Fitting a minibinder to a greasy patch ringed with charges

A patch of tryptophan, methionine and valine, bordered by both acids and bases, sets a binder two tasks: cover the nonpolar surface and meet each neighboring charge with a suitable partner. Such a site lies on the helices of 2-oxoglutarate ferredoxin oxidoreductase subunit gamma from Bacillota. Every structure and binding outcome described here is computed rather than measured.

Target sequence: MRLNVRFAGAGGQGVILSSVLLAKAYGLGEDMNISQTQSYGPEARGGACKAEVVISDEYIDYMKVDDVDVFIAYNQTGYDKYCSDLETKDMVLINSTLVTTNNPDHYHIPGTKIAEEMGKPQVVNMVMLGALTKLLPRLHYDKVMDAIWEDFPASLAVSNMEAFDKGYRFMEEQLLQKQSAS

Starting binder: MEKQIRDVLRDFVIAAIMATGDAEINTARAGGDGEEIGRIAAQYEADMAKAIEDLAENLEKVLNQ

This is the structural model for those sequences.
Amino acid sequence: MRLNVRFAGAGGQGVILSSVLLAKAYGLGEDMNISQTQSYGPEARGGACKAEVVISDEYIDYMKVDDVDVFIAYNQTGYDKYCSDLETKDMVLINSTLVTTNNPDHYHIPGTKIAEEMGKPQVVNMVMLGALTKLLPRLHYDKVMDAIWEDFPASLAVSNMEAFDKGYRFMEEQLLQKQSAS
Amino acid sequence: MEKQIRDVLRDFVIAAIMATGDAEINTARAGGDGEEIGRIAAQYEADMAKAIEDLAENLEKVLNQ
């Protein structure tokens, strides 16, 4: 298995942290080979950034991400900058509170709305990571929870884990509704 | 010791989050069915009781070496 994942959004939206947590969870759960990179956007004024993770059960001898399998966009700027050069056909998740798209095949997660309803607007990235965890192969809920627990002080970890669970359950419910409609 | 206590707390927090999330989503799915809501509440209480019992037992093991 080889999986190329790109996160995109503004600086401060936890794009890099989400990529690090994804990498840790795969390493903890499946003994995967992981390569993680980050790039701040070429427009410093826009504050756009991306982070990329390559997950493989084989040795990674090339650090290339020229064929993205999974793309997650946290805001419109990240979507516009990092989706337009992407020829992916597999999986796109958007924070639908902040991202508008004409593509009905994208997964729409109201990540900002969910985080605001919790009273914790800073945990949008965890809501999105939760939804992603429901969709990705061989990614375990409990291993992502372990990664979140280890990466935060205990006083902050609980709200991030709650946000993760809400995103995970949101996607679970969406998949059930999609199945019923077909 | 601090790591062991932290691991026990992690496991409790995960169990509590799962129990709460299960109860919330199942209640939303029940659509106002009072018998089903009653069963969901009973399950939540059982799940939380078990999480609390596991927390107490595992803390005692850590503190007693």

The binder has 65 residues, so any higher residue number below belongs to the target. Its first helix lays L9, V13, I14 and I17 across the patch, while R10, D22, E24 and R29 form salt bridges. Each mutant is built from and compared with the parent, the best design so far.

What does T20K do, at a position where the binder's threonine has no steady contact with the target? Prediction: the mutant is expected to bind far worse, with no reliable pose. The starting contacts do not explain why.

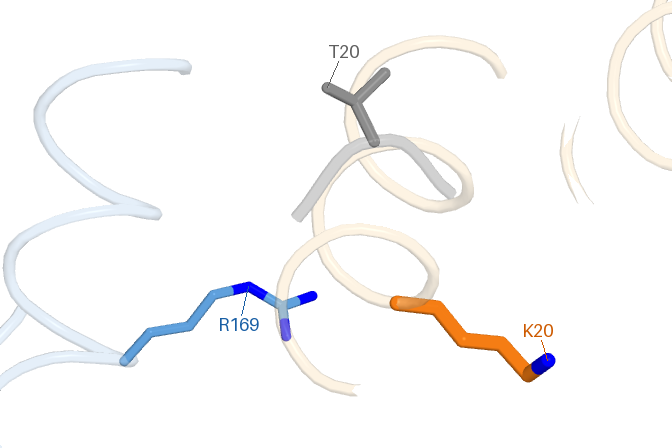
T20K overlaid on the parent's pose near target R169, with the old side chain gray, the new one orange and target residues blue. Only one of the repeated predictions is pictured each time, with dashes for its possible hydrogen bonds; the text follows the consensus of the predictions, so the two can differ.

How about R6M+V13W+G21L? Binder R6 rests on target W149 and hydrogen bonds to the backbone of W149 and F152, V13 sits against W149, V158 and M161, and G21 grazes D165 and R169. Prediction: these substitutions are expected to hurt badly, leaving the binder's placement uncertain. Tryptophan may be too large for the valine's space, but its effect is not isolated.

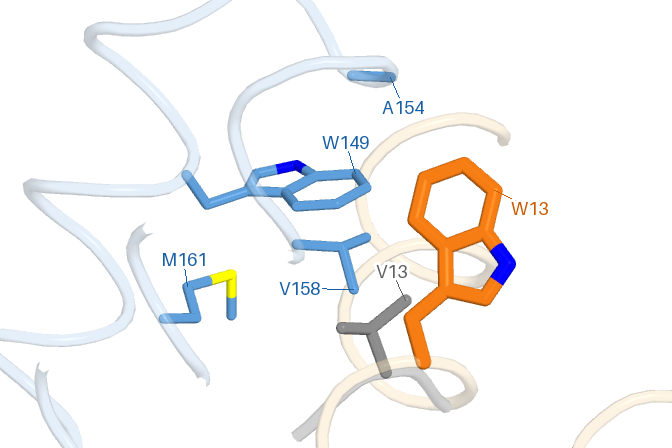
V13W overlaid on the parent's pose, among target W149, V158 and M161.

What happens with R6Y+M18L+G21E? Besides R6 and G21, this changes binder M18, which leans on target Y141 and has a backbone hydrogen bond with R169. Prediction: binding is expected to be much worse, and no dependable complex emerges. Any of the three could contribute.

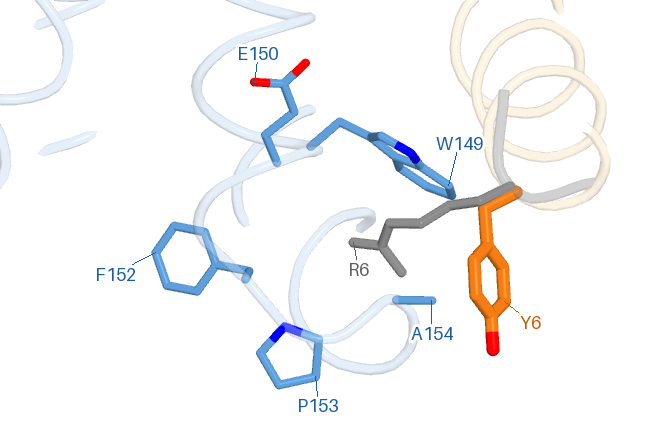
R6Y overlaid on the parent's pose, beside target W149 and F152.

And R6Y+G21R, which replaces the same arginine on target W149 but puts a positive charge beside D165 and R169? Prediction: this pair is also expected to bind far worse, without a clear pose. Tyrosine at 6 and the loss of glycine at 21 are shared with the previous mutant, so both are suspects.

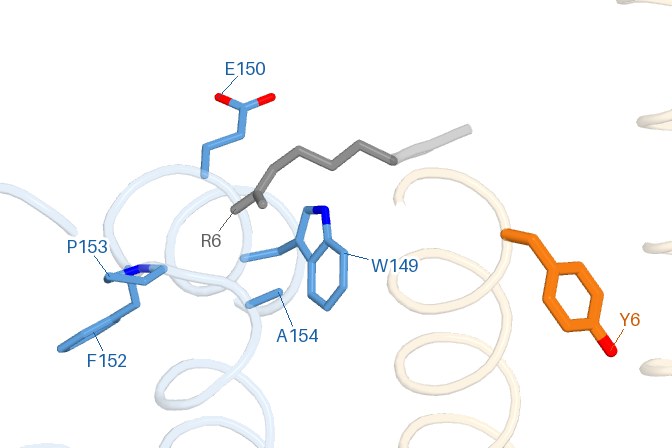
R6Y from this pair, overlaid on the parent's pose near target W149, E150 and F152.

What comes of L9H+I17V+I25L? Binder L9 touches target W149, I17 lies against M161, E162 and D165, and I25 brushes R169 and E173. Prediction: the trio is expected to hurt greatly, and the pose is unresolved. A more polar residue at 9 and a smaller one at 17 may cover the patch less well.

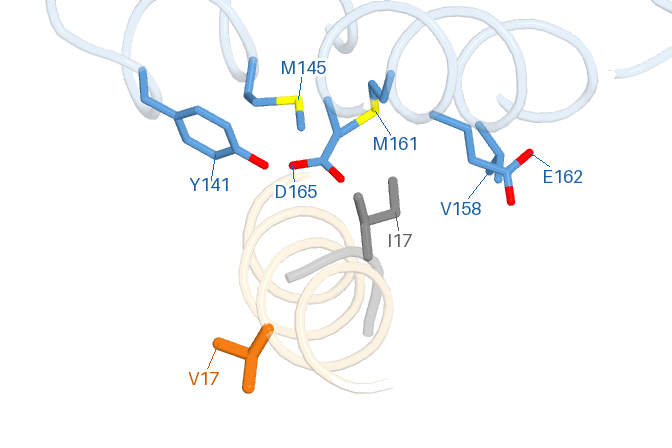
I17V overlaid on the parent's pose, with target M161, E162 and D165.

How does D22E+R29K fare, keeping both charges where binder D22 pairs with target R169 and binder R29 with E173? Prediction: it is expected to bind much worse, with no trustworthy placement. Side chain length or shape apparently matters for at least one of these salt bridges.

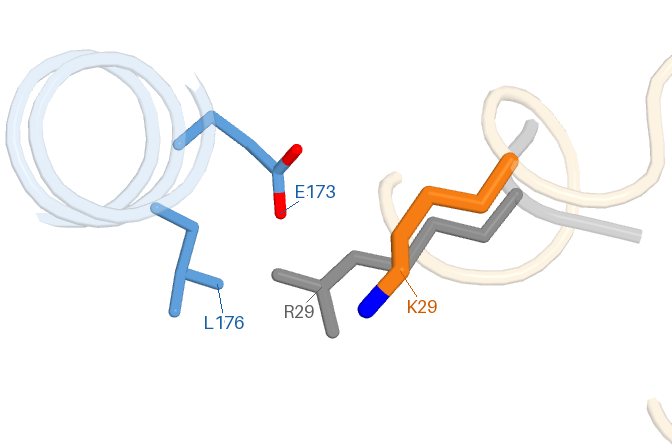
R29K beside target E173 and L176.

What about R6H alone, changing the arginine that engages target W149 and F152? Prediction: this substitution is expected to hurt severely, and the binder finds no convincing pose. The shorter histidine might miss backbone hydrogen bonds on which this particular parent depends.

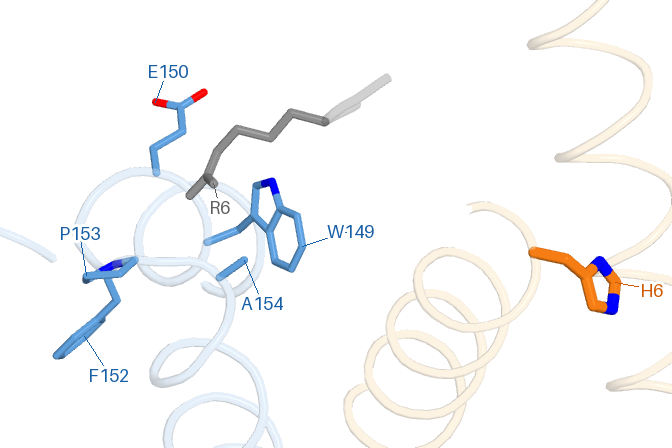
R6H overlaid on the parent's pose, next to target W149 and F152.

What does G21E do by itself, where glycine only skims target D165 and R169? Prediction: the mutant is expected to bind worse, so the starting design remains the parent. E21 forms a salt bridge with K166 and lies against R169, but it sits near the negative D165, and binder M18 loses its backbone hydrogen bond with R169. Those costs probably outweigh the new pairing.

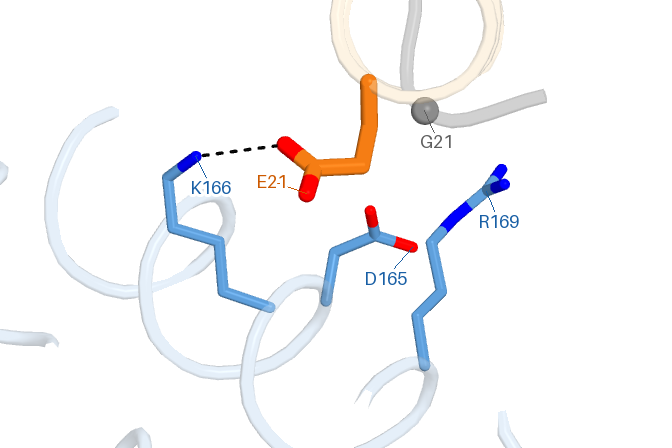
G21E among target D165, K166 and R169.

What of R6H+I25T, which changes both the arginine on target W149 and the isoleucine lightly touching R169 and E173? Prediction: this mutant is expected to bind better, and it becomes the parent. H6 rests on W149 and hydrogen bonds to it, while T25 and the backbone of G21 each gain a hydrogen bond to R169. Since R6H alone fares so poorly, I25T makes the difference here, probably because a small hydroxyl-bearing side chain suits the target's arginine better than a hydrocarbon does.

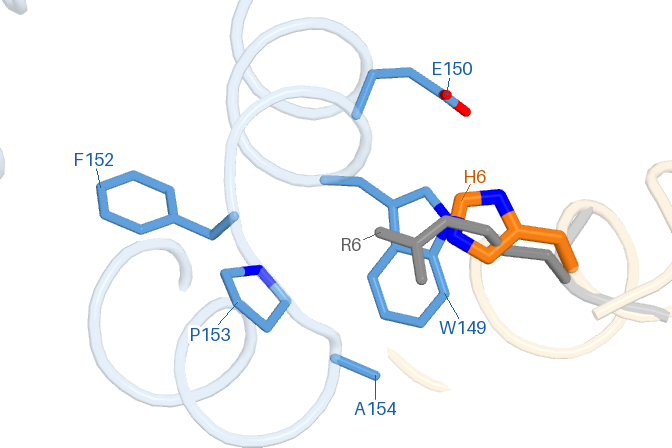
R6H with target W149, E150 and F152.

What does H6D do to that histidine's contact with target W149? Prediction: binding is expected to stay about the same, and the parent keeps H6. Aspartate still touches and hydrogen bonds to W149, though a backbone hydrogen bond goes. In this parent, position 6 seems to accept quite different polar residues.

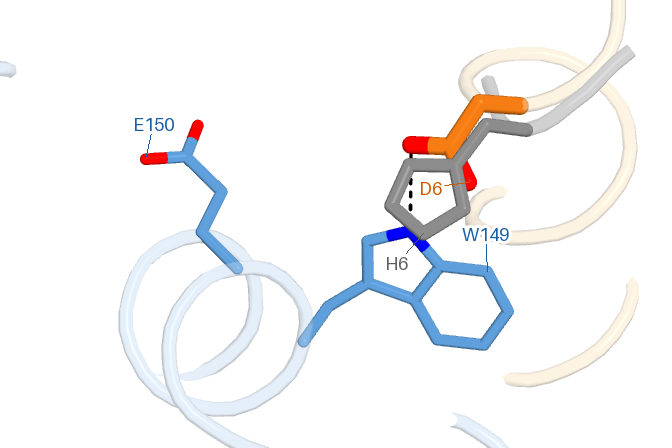
H6D beside target W149 and E150.

How about M18R, replacing the methionine that contacts target Y141 and R169? Prediction: it is expected neither to help nor to hurt, and is not kept. R18 preserves both contacts and adds a salt bridge with D142, which may only repay the cost of drawing the charges out of water.

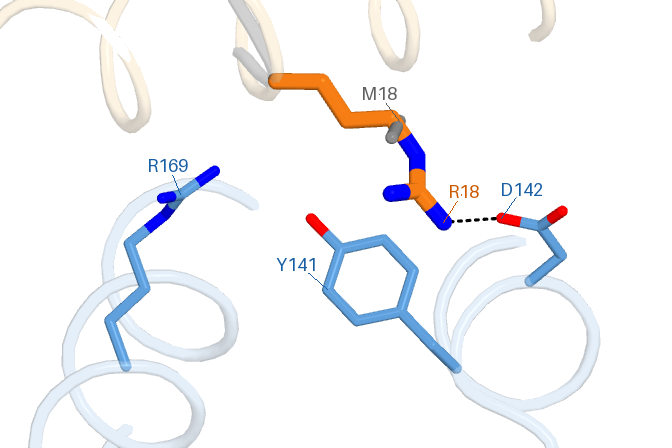
M18R with target Y141, D142 and R169.

What follows from H6F+D22S+R29L, where binder H6 hydrogen bonds to target W149, and D22 and R29 pair with R169 and E173? Prediction: far worse binding is expected, with no settled pose. Removing two charges that have partners on the target is a plausible cause, although phenylalanine also lacks histidine's hydrogen bonding groups.

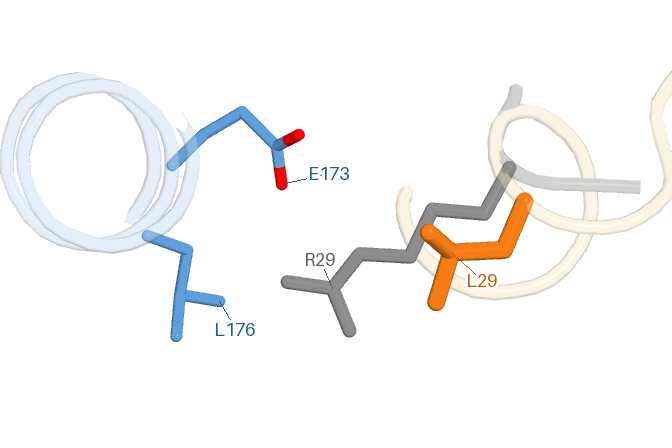
R29L overlaid on the parent's pose, near target E173 and L176.

And M1K+H6R+M18R? Binder M1 lies in a loop with no lasting target contact, H6 is on W149, and M18 is on Y141. Prediction: binding is expected to be essentially unchanged, so the parent stays. K1 finds no steady partner, R6 only grazes W149 and E150, and R18 again pairs with D142. Close contact at position 6 may matter less once T25 is present.

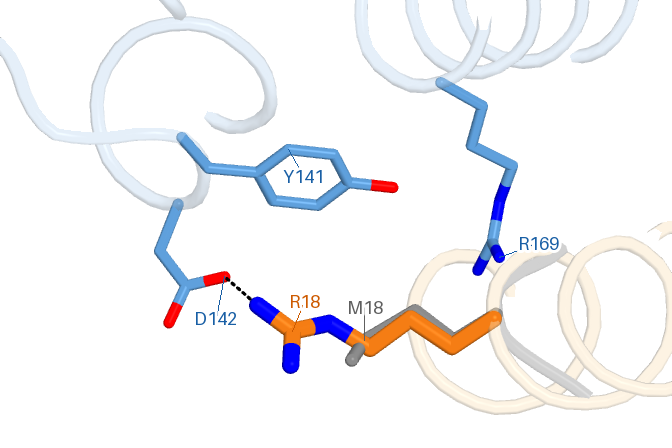
M18R from this combination, near target Y141, D142 and R169.

What happens when I14K puts a charge where isoleucine lies against target M145 and M161? Prediction: the substitution is expected to help, and it is carried forward. K14 keeps the M145 contact and forms a salt bridge with D146, though binder M18 loses its backbone hydrogen bond with R169. Lysine probably suits the edge of the patch because its hydrocarbon stem covers methionine while its tip reaches an acid.

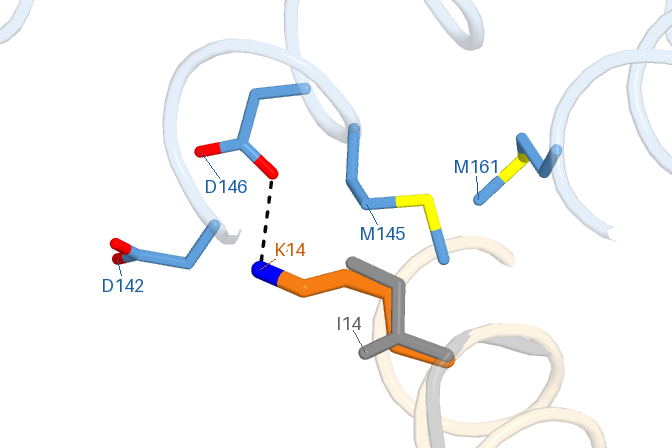
I14K among target D142, M145, D146 and M161.

How does K14W+G21E fare, replacing that lysine on target M145 and D146 and the glycine whose backbone bonds to R169? Prediction: the pair is expected to hurt a great deal, and no reliable complex results. Tryptophan cannot keep the salt bridge, and G21E is unfavorable in the starting design, so both may contribute.

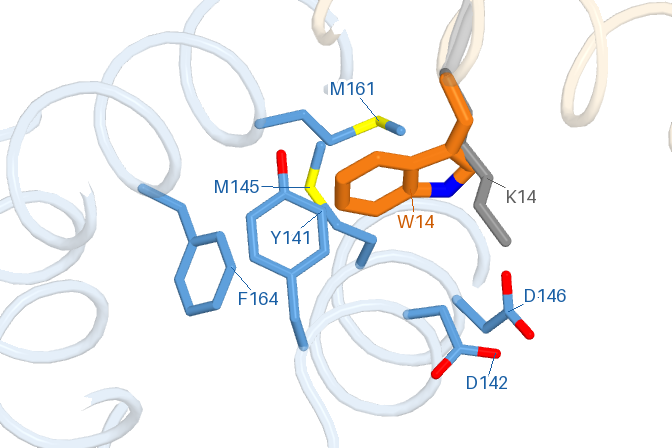
K14W overlaid on the parent's pose, with target D142, M145, D146 and M161.

What about D22W, at the aspartate paired with target R169? Prediction: the mutant is expected to bind worse and is set aside. W22 makes only glancing contact with R169. Binder G21 and T25 lose their hydrogen bonds to that arginine, although M18 regains its own. This suggests that D22 holds R169 in place for its other partners.

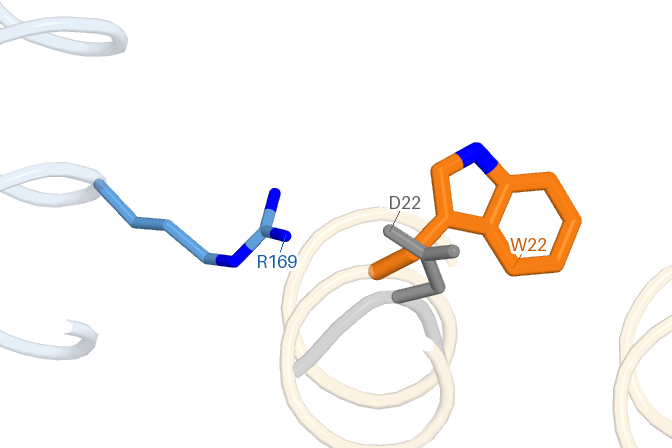
D22W beside target R169.

What does M18R+T20K+L55F do? Binder M18 touches target Y141, while T20 and the second helix's L55 have no steady target contact. Prediction: the combination is expected to bind better and becomes the parent. K20 lies along E162 and forms a salt bridge with it, R18 just brushes D142 and R169, and F55 has no stable contact with the target. The new bridge is the most visible explanation, but no substitution is isolated in this parent. T20K alone is predicted to hurt the starting design badly, so its effect appears to depend on the surrounding sequence.

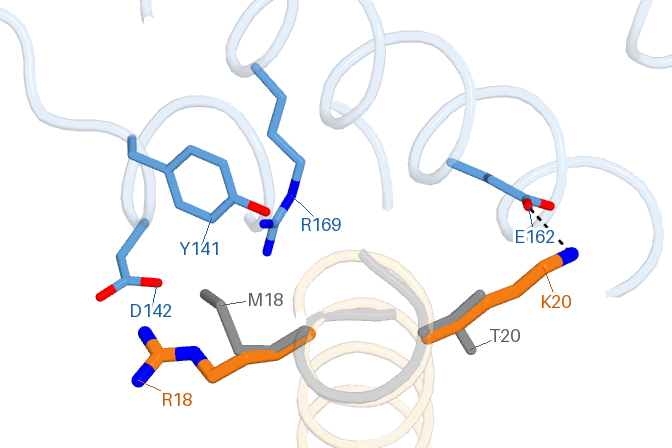
M18R and T20K with target Y141, D142, E162 and R169.

The best design overall carries R6H+I14K+M18R+T20K+I25T+L55F. It is predicted to bind far better than the start, and its interface is modelled with confidence.

Final binder: MEKQIHDVLRDFVKAAIRAKGDAETNTARAGGDGEEIGRIAAQYEADMAKAIEDFAENLEKVLNQ

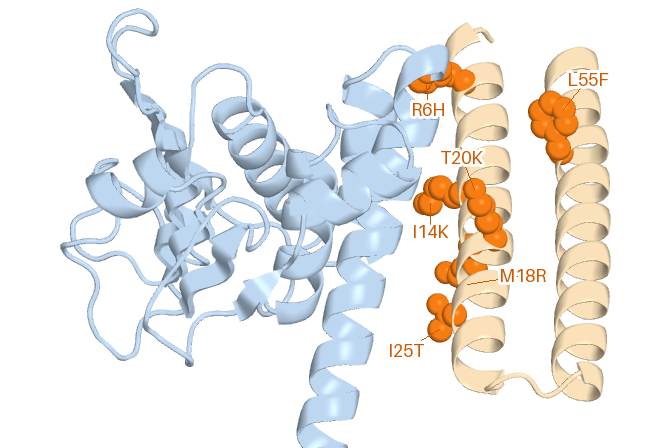
The final complex, with the target pale blue, the binder pale orange and side chains that differ from the start as orange spheres.

For this target, the predictions favor a helix with a nonpolar center, where L9, V13 and I17 cover target W149, V158, M161 and M145, and a polar residue at 6 sits beside W149. Around it they favor matched charges: binder R10 with target D146, K14 with D142 and D146, K20 with E162, E24 with K166, and R29 with E173. Target R169 is best served by aspartate at 22, threonine at 25 and the backbone of glycine at 21. The predictions argue against glutamate at 21 and tryptophan at 22. Less certainly, because the substitutions come in groups, they also argue against other large residues at 21, tryptophan at 13 or 14, tyrosine or phenylalanine at 6, thinning the nonpolar center, and altering D22 and R29 together, even with their charges preserved.